The surface this binder covers is a patch of strands and loops where aromatic side chains, including three tryptophans, lie among arginines, glutamates and aliphatic residues. It belongs to butyrophilin subfamily 1 member A1-like from Archelosauria, and the sequence shown may be a single domain of that protein.

Target: SCREDMTLDPDTAHPELVLSEDGKTLRQTNTRQDLPDNPERFDTWLCMLGREGFTSRRHWWEVQVGEGRWWAVGVARESVSRKGVIIFSPEEGVWGVRRWVGHYEALAAPDRTPLSLDRVPSRVGVYLDCTLGQVSFLDADTRALIFTFSPASFAGGRIRPWFLVEFGEIRLSRSQ

Starting minibinder, 78 residues: MSEDAKELLEKIEKFYEEEAKQLDNETAARIVYNIVQEFPSVSKEDIREVIARVAENPNLSEQFKGLAIRILRDAMAR

In silico complex, binder last:
């Protein structure tokens, strides 16, 4: 697999999300920024996409989620809906895991799958295999498996890292 | 709307009026989440109506509307 040194794409950011100067930290602010309502920008969910997109091979990146209780990480099709209130699921082109009000779930279909984790991960590893159609999530410190989507139908599309945060921040860490 | 849906809406609005403005946003969000969890039998259609009523309420701040609507929408996925 290829370890990715990626950055976040500010053109996709919900207006309540601030991106750090190095393009790696996503933080929710109390104030809605005056940003253009361009077609690629999320306007309802507090989401942002990674700048890189993938169509082949295998990719790995790590996300520092710290002690946050309201976050999601995963991948999305380039074509994922940006506007309005949508339900994130593989049918909508999103494959993710989240911590929501302190509870862990995979954003699986038809229903979200509750996850029982032995410990709170502070770093989540995301593994994407575009060829096999697989997305796996691991605790990046212990390498314990959190969840795997397999098979995942990417429909031949470009797949981008996907992030959501409420009340705090998450950060792309350098892959070691 | 069902009586449970009306009560759900009333609890969200009353919480905002009486308490939420004194709280940080994450604490307020957790309380709204807990309110919504008290109403597991409210249908997806009624939750959609509650969302519309929250969005239309001029007394709620835009920040509170956003957080409440996202929590309500998430409940529709359960």
């Amino acid at each position: 697999s290829c370890r990715e040194d990626m950055t976040l794409d500010p053109d996709t950011a919900h207006p309540e999300l601030v991106l750090s100067e190095d393009g790696k930290t996503l933080r929710q602010t109390n104030t809605r920024q005056d940003l253009p309502d361009n077609p690629e920008r999320f306007d309802t969910w507090l989401c942002m996409l990674g700048r890189e997109g993938f169509t082949s091979r295998r990719h790995w990146w790590e996300v520092q989620v710290g002690e946050g209780r309201w976050w999601a990480v995963g991948v999305a099709r380039e074509s994922v809906s940006r506007k309005g209130v949508i339900i994130f699921s593989p049918e909508e082109g999103v494959w993710g895991v989240r911590r929501w009000v302190g509870h862990y779930e995979a954003l699986a279909a038809p229903d979200r799958t509750p996850l029982s984790l032995d410990r709170v991960p502070s770093r989540v590893g995301v593994y994407l295999d575009c060829t096999l159609g697989q997305v796996s999530f691991l605790d990046a410190d212990t390498r314990a498996l959190i969840f795997t989507f397999s098979p995942a139908s990417f429909a031949g599309g470009r797949i981008r890292p996907w992030f959501l945060v409420e009340f705090g921040e998450i950060r792309l860490s350098r892959s070691q | 709307m069902s009586e449970d849906a009306k009560e759900l809406l009333e609890k969200i609005e009353k919480f905002y009026e009486e308490e939420a403005k004194q709280l940080d946003n994450e604490t307020a969000a957790r309380i709204v989440y807990n309110i919504v969890q008290e109403f597991p039998s409210v249908s997806k259609e009624d939750i959609r109506e509650v969302i519309a009523r929250v969005a239309e309420n001029p007394n709620l701040s835009e920040q509170f509307k956003g957080l409440a609507i996202r929590i309500l929408r998430d409940a529709m996925a359960r």

The binder meets the target with its second and fourth helices. Each mutant below is compared with the template, meaning the best design up to that point. All structures and binding outcomes here are computer predictions, with nothing measured.

## Tyrosine at 77

Changing A to Y at position 77 is predicted to be neutral. The alanine, on helix 4, rests against the target's I87, and the tyrosine does the same. Its much larger ring finds no additional partner, and the template keeps alanine.

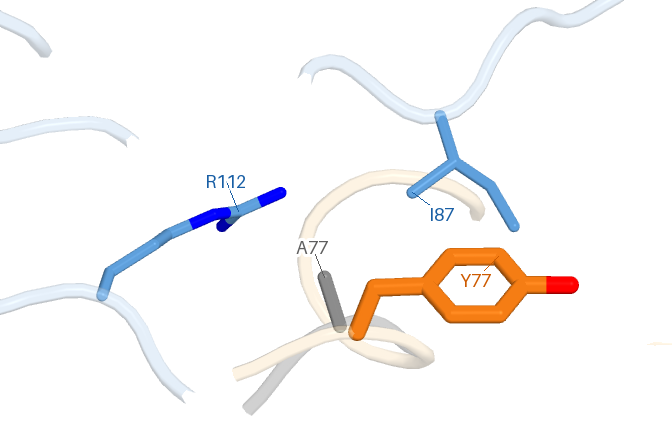
A to Y at position 77 beside target I87 and R112, with the old side chain in gray, the new one in orange and target residues in blue. These views use one predicted model apiece and draw its polar contacts as dashes; the text counts only contacts that most of the models share.

## Glycine at 70

The calculation strongly disfavors R to G at position 70. This helix 4 arginine lies against the target's W45 and L46 and forms a salt bridge with its E166. Glycine has no side chain for either job and can also loosen a helix, which may be why the mutant cannot be placed reliably on the target. The arginine stays.

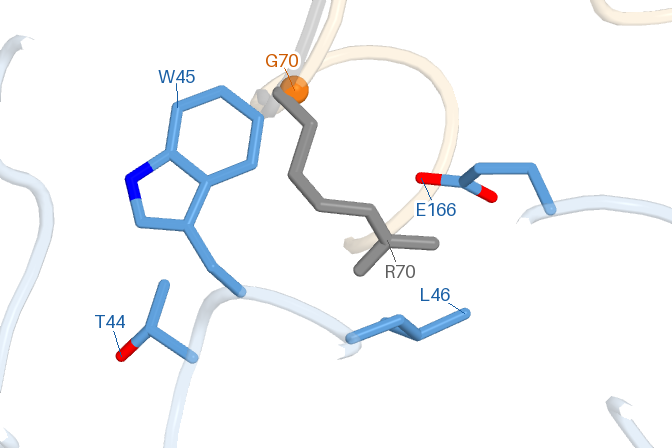
R to G at position 70, laid onto the template's pose, with target T44, W45, L46 and E166.

## Glutamate at 30

R to E at position 30, on helix 2, is predicted to be highly beneficial. The arginine only grazes the target's R69, W70 and V101, whereas glutamate forms a salt bridge with R69 and settles against the other two. The likely reason is that a positive side chain beside a positive target residue has given way to a complementary one. This mutant becomes the template.

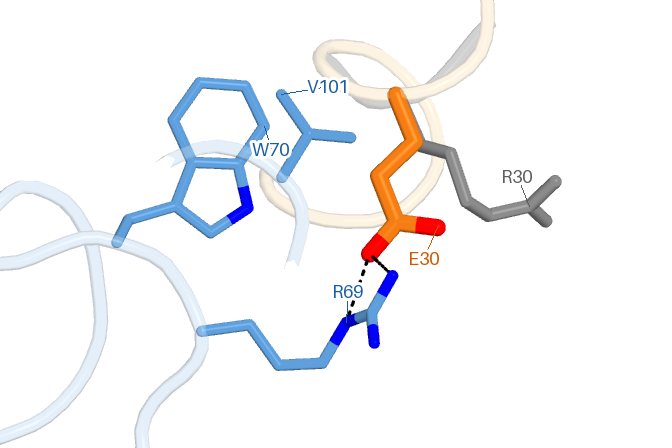
R to E at position 30, with target R69, W70 and V101.

## Methionine at 78

Substituting R to M at position 78 makes little difference to the prediction. The arginine, at the binder's C-terminal tip, has no lasting contact with the target, and methionine merely brushes target R112. Elsewhere, binder R70 trades its contact with target W45 for a salt bridge to target E16. The substitution is not carried forward.

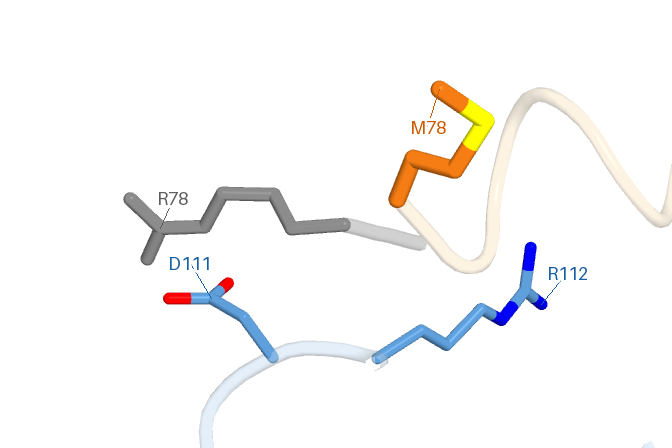
R to M at position 78, near target D111 and R112.

## Glutamate at 70

R to E at position 70 is predicted to be deleterious. Glutamate still touches the target's W45, but it loses L46 and puts a negative charge near E166, the arginine's former partner. Binder N25 and Q63 also lose their hydrogen bonds to target N30. Turning an attraction into a repulsion plausibly explains the cost, and the template is unchanged.

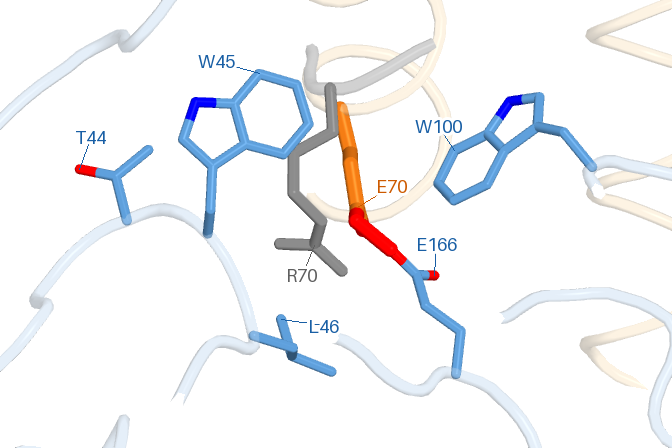
R to E at position 70, among target T44, W45, L46, W100 and E166.

## Lysine at 30

The mutant with E to K at position 30 is disfavored by the calculation. The salt bridge to target R69 disappears, and lysine makes only glancing contact with target W70 and V101. It behaves much like the original arginine, which suggests that this site prefers a negative charge. Glutamate is retained.

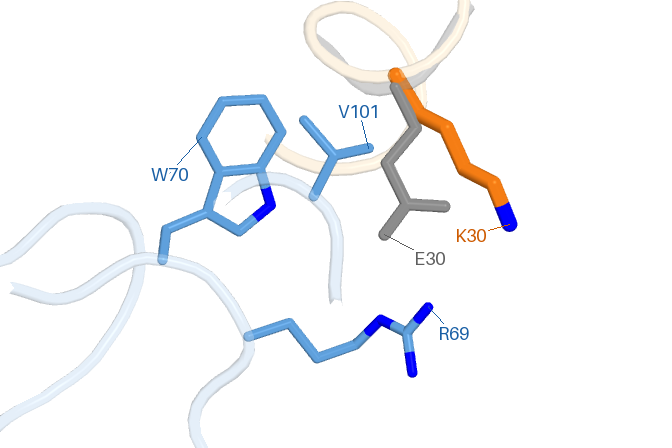
E to K at position 30, with target R69, W70 and V101.

## Lysine at 33

Y to K at position 33 is predicted to be severely deleterious. The tyrosine, on helix 2, leans on the target's W100 and V101, while the lysine mutant has no dependable modelled placement. A broad ring probably covers these nonpolar neighbors in a way that a flexible, charged chain cannot. The template keeps its tyrosine.

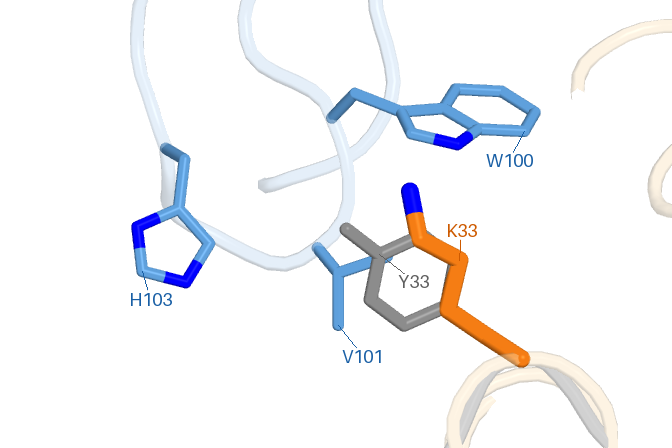
Y to K at position 33, with target W100, V101 and H103.

## Phenylalanine at 29

The calculation disfavors A to F at position 29. Alanine on helix 2 sits against the target's W70 and F167, and phenylalanine reaches W100 and E166 as well. However, binder N25 loses its packing against target F167, and binder Q63 its packing against target N30. The bulky ring may crowd a close fit, gaining contacts at its neighbors' expense. Alanine remains.

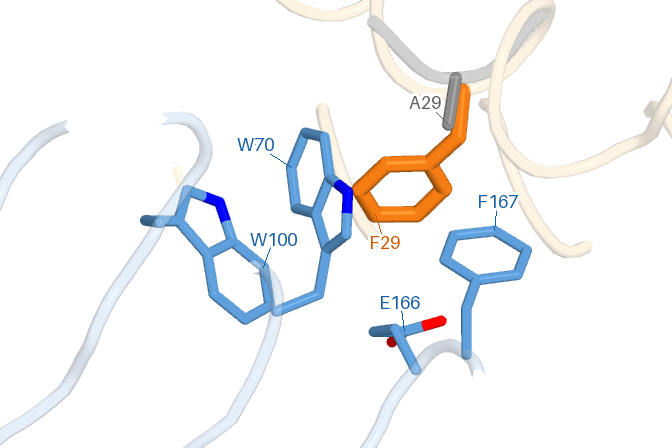
A to F at position 29, among target W70, W100, E166 and F167.

## Glycine at 77

A to G at position 77 is predicted to be beneficial. Alanine rests on the target's I87, while glycine only skims I87 and R112, so the local contacts do not explain the gain. Along the same helix, binder R73 picks up target W45, while binder R70 leaves that tryptophan and gains a salt bridge to target E16. Helix 4 may be sitting a little differently. Glycine joins E30 in the template.

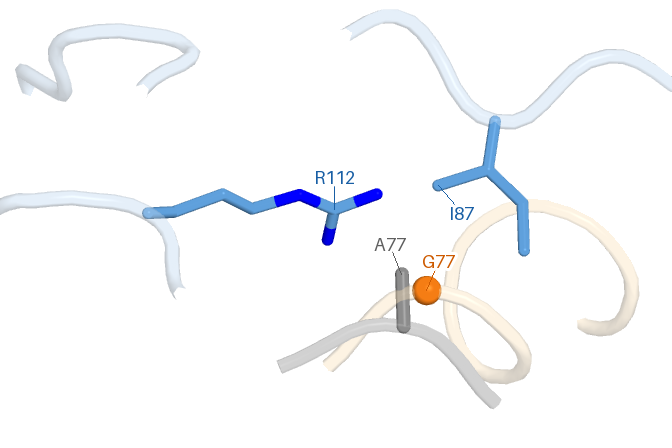
A to G at position 77, beside target I87 and R112.

## Alanine at 74

D to A at position 74 is heavily disfavored by the calculation. This helix 4 aspartate forms salt bridges with the target's R98 and R112 and a hydrogen bond with its W100, while the backbone makes another to R112. Alanine preserves only the packing against W100.

Other contacts shift too. Binder Y33 gains target W70 and H103, and binder I71 gains target W100, while binder E30 loses target W70 and binder R70 loses target E16. The additions apparently cannot replace a charged network, and aspartate stays.

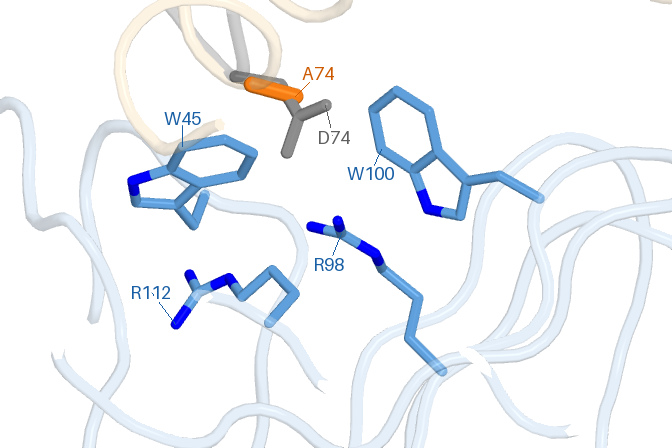
D to A at position 74, with target W45, R98, W100 and R112.

## Serine at 63

With Q to S at position 63, the predicted effect is neutral. In this template the helix 4 glutamine hardly reaches target N30, and the shorter serine has no consistent partner. There seems to be little to lose here, and the template keeps glutamine.

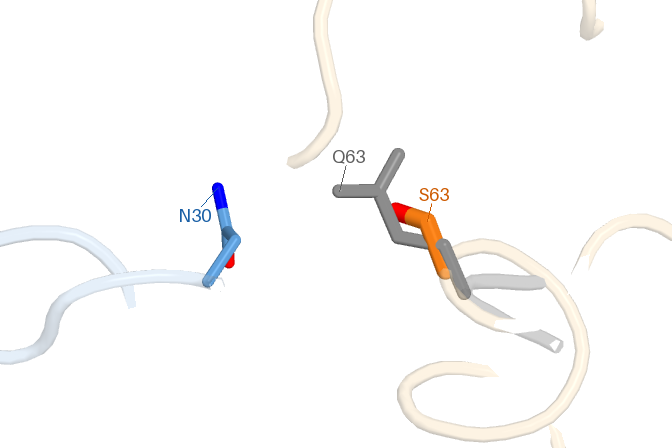
Q to S at position 63, near target N30.

## Lysine at 30, with glycine at 77

On the template that now carries G77, E to K at position 30 is predicted to be strongly deleterious. Lysine holds on to the target's V101 but gives up the packing with W70 and the salt bridge with R69. This time its positive charge is modelled close to R69, and that repulsion may account for the larger penalty. Glutamate is again retained.

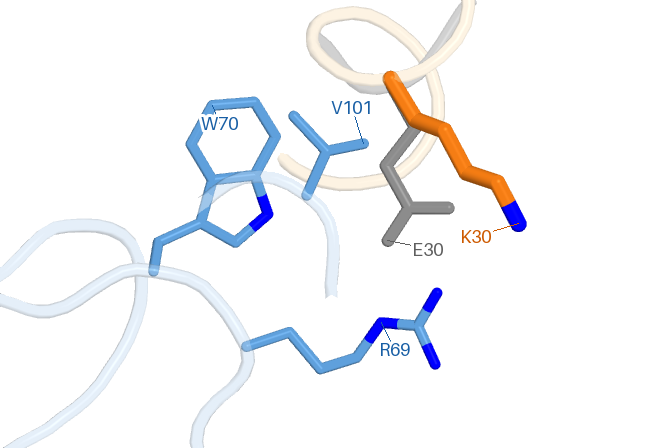
E to K at position 30 in the G77 template, with target R69, W70 and V101.

## Isoleucine at 26

E to I at position 26 is disfavored by the calculation. The helix 2 glutamate lies against the target's W70 and F167 and hydrogen-bonds to the tryptophan, whereas isoleucine touches only F167. The hydrogen bond from binder N25 to target N30 also goes, as does the salt bridge from binder R70 to target E16. The branched, nonpolar side chain seems a poorer match for the edge of W70, so it is not adopted.

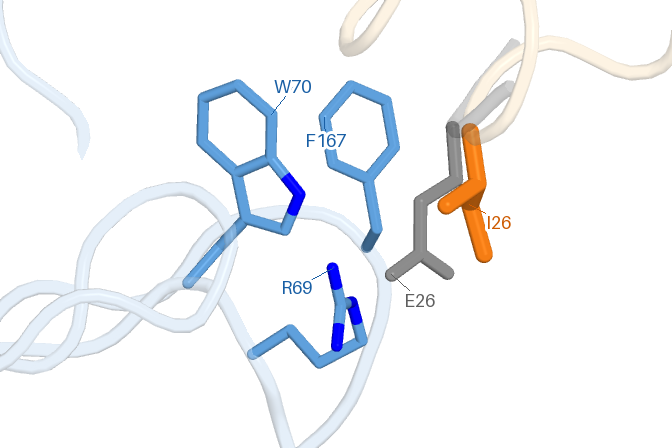
E to I at position 26, with target R69, W70 and F167.

## Isoleucine at 25

The calculation is indifferent to N to I at position 25. Isoleucine keeps this helix 2 position against target F167 but cannot make the asparagine's hydrogen bond to target N30. Binder E26 also loses its hydrogen bond to target W70. Neither bond appears essential, which hints that lost packing on W70 matters in the previous mutant. Asparagine stays in the template.

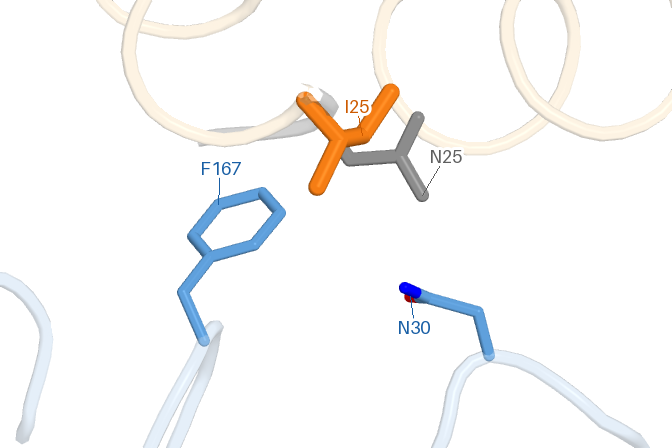
N to I at position 25, beside target N30 and F167.

## Isoleucine at 73

R to I at position 73 is strongly favored by the calculation. The helix 4 arginine lies across the target's T44, W45 and V85 without a salt bridge. Isoleucine keeps W45 and V85, nonpolar partners that probably suit it better. Meanwhile binder R70 gives up target E16, packs against target T44 and W45, and hydrogen-bonds to the T44 backbone, a rearrangement that may also contribute. This mutant becomes the template.

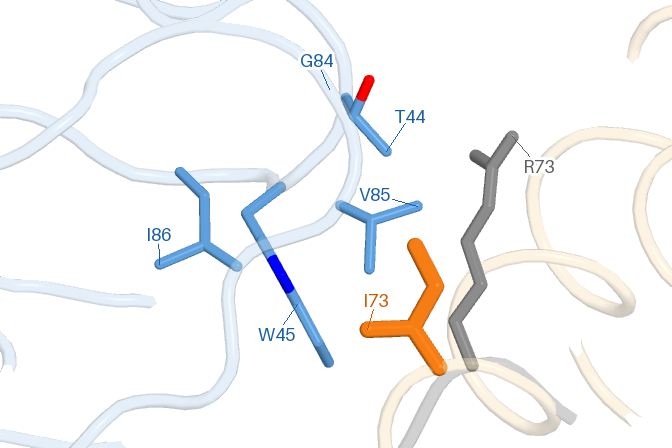
R to I at position 73, among target T44, W45, G84, V85 and I86.

## What this target wants

The best design overall combines R to E at position 30, R to I at position 73 and A to G at position 77. The calculation strongly favors it over the start, and its interface is modelled with confidence.

Final design: MSEDAKELLEKIEKFYEEEAKQLDNETAAEIVYNIVQEFPSVSKEDIREVIARVAENPNLSEQFKGLAIRILIDAMGR

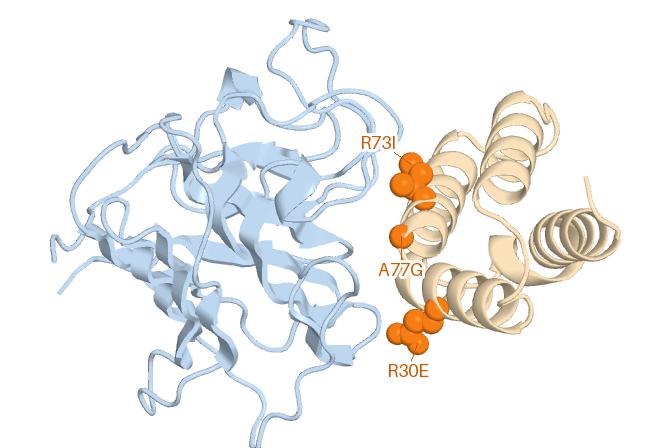
The whole final complex, with the target in pale blue, the binder in pale orange and the side chains that differ from the start as orange spheres.

On helix 4, the predictions favor matched charges beside a hydrophobic contact. Aspartate at 74 engages the target's R98, R112 and W100, arginine at 70 spans its W45 and L46 to pair with E166, and isoleucine at 73 covers its W45 and V85. Glycine is preferred to alanine at 77, for reasons that remain unclear.

On helix 2, they favor glutamate at 30 facing target R69 and tyrosine at 33 over target W100 and V101. Glutamate at 26 and a small alanine at 29 fit against the target's W70 and F167. Binder positions 25, 63 and 78 tolerate the substitutions tried.

The predictions argue against a positive charge at 30, lysine at 33, a bulky ring at 29 and isoleucine at 26, and against stripping the charged side chains from 70 and 74 or reversing the charge at 70.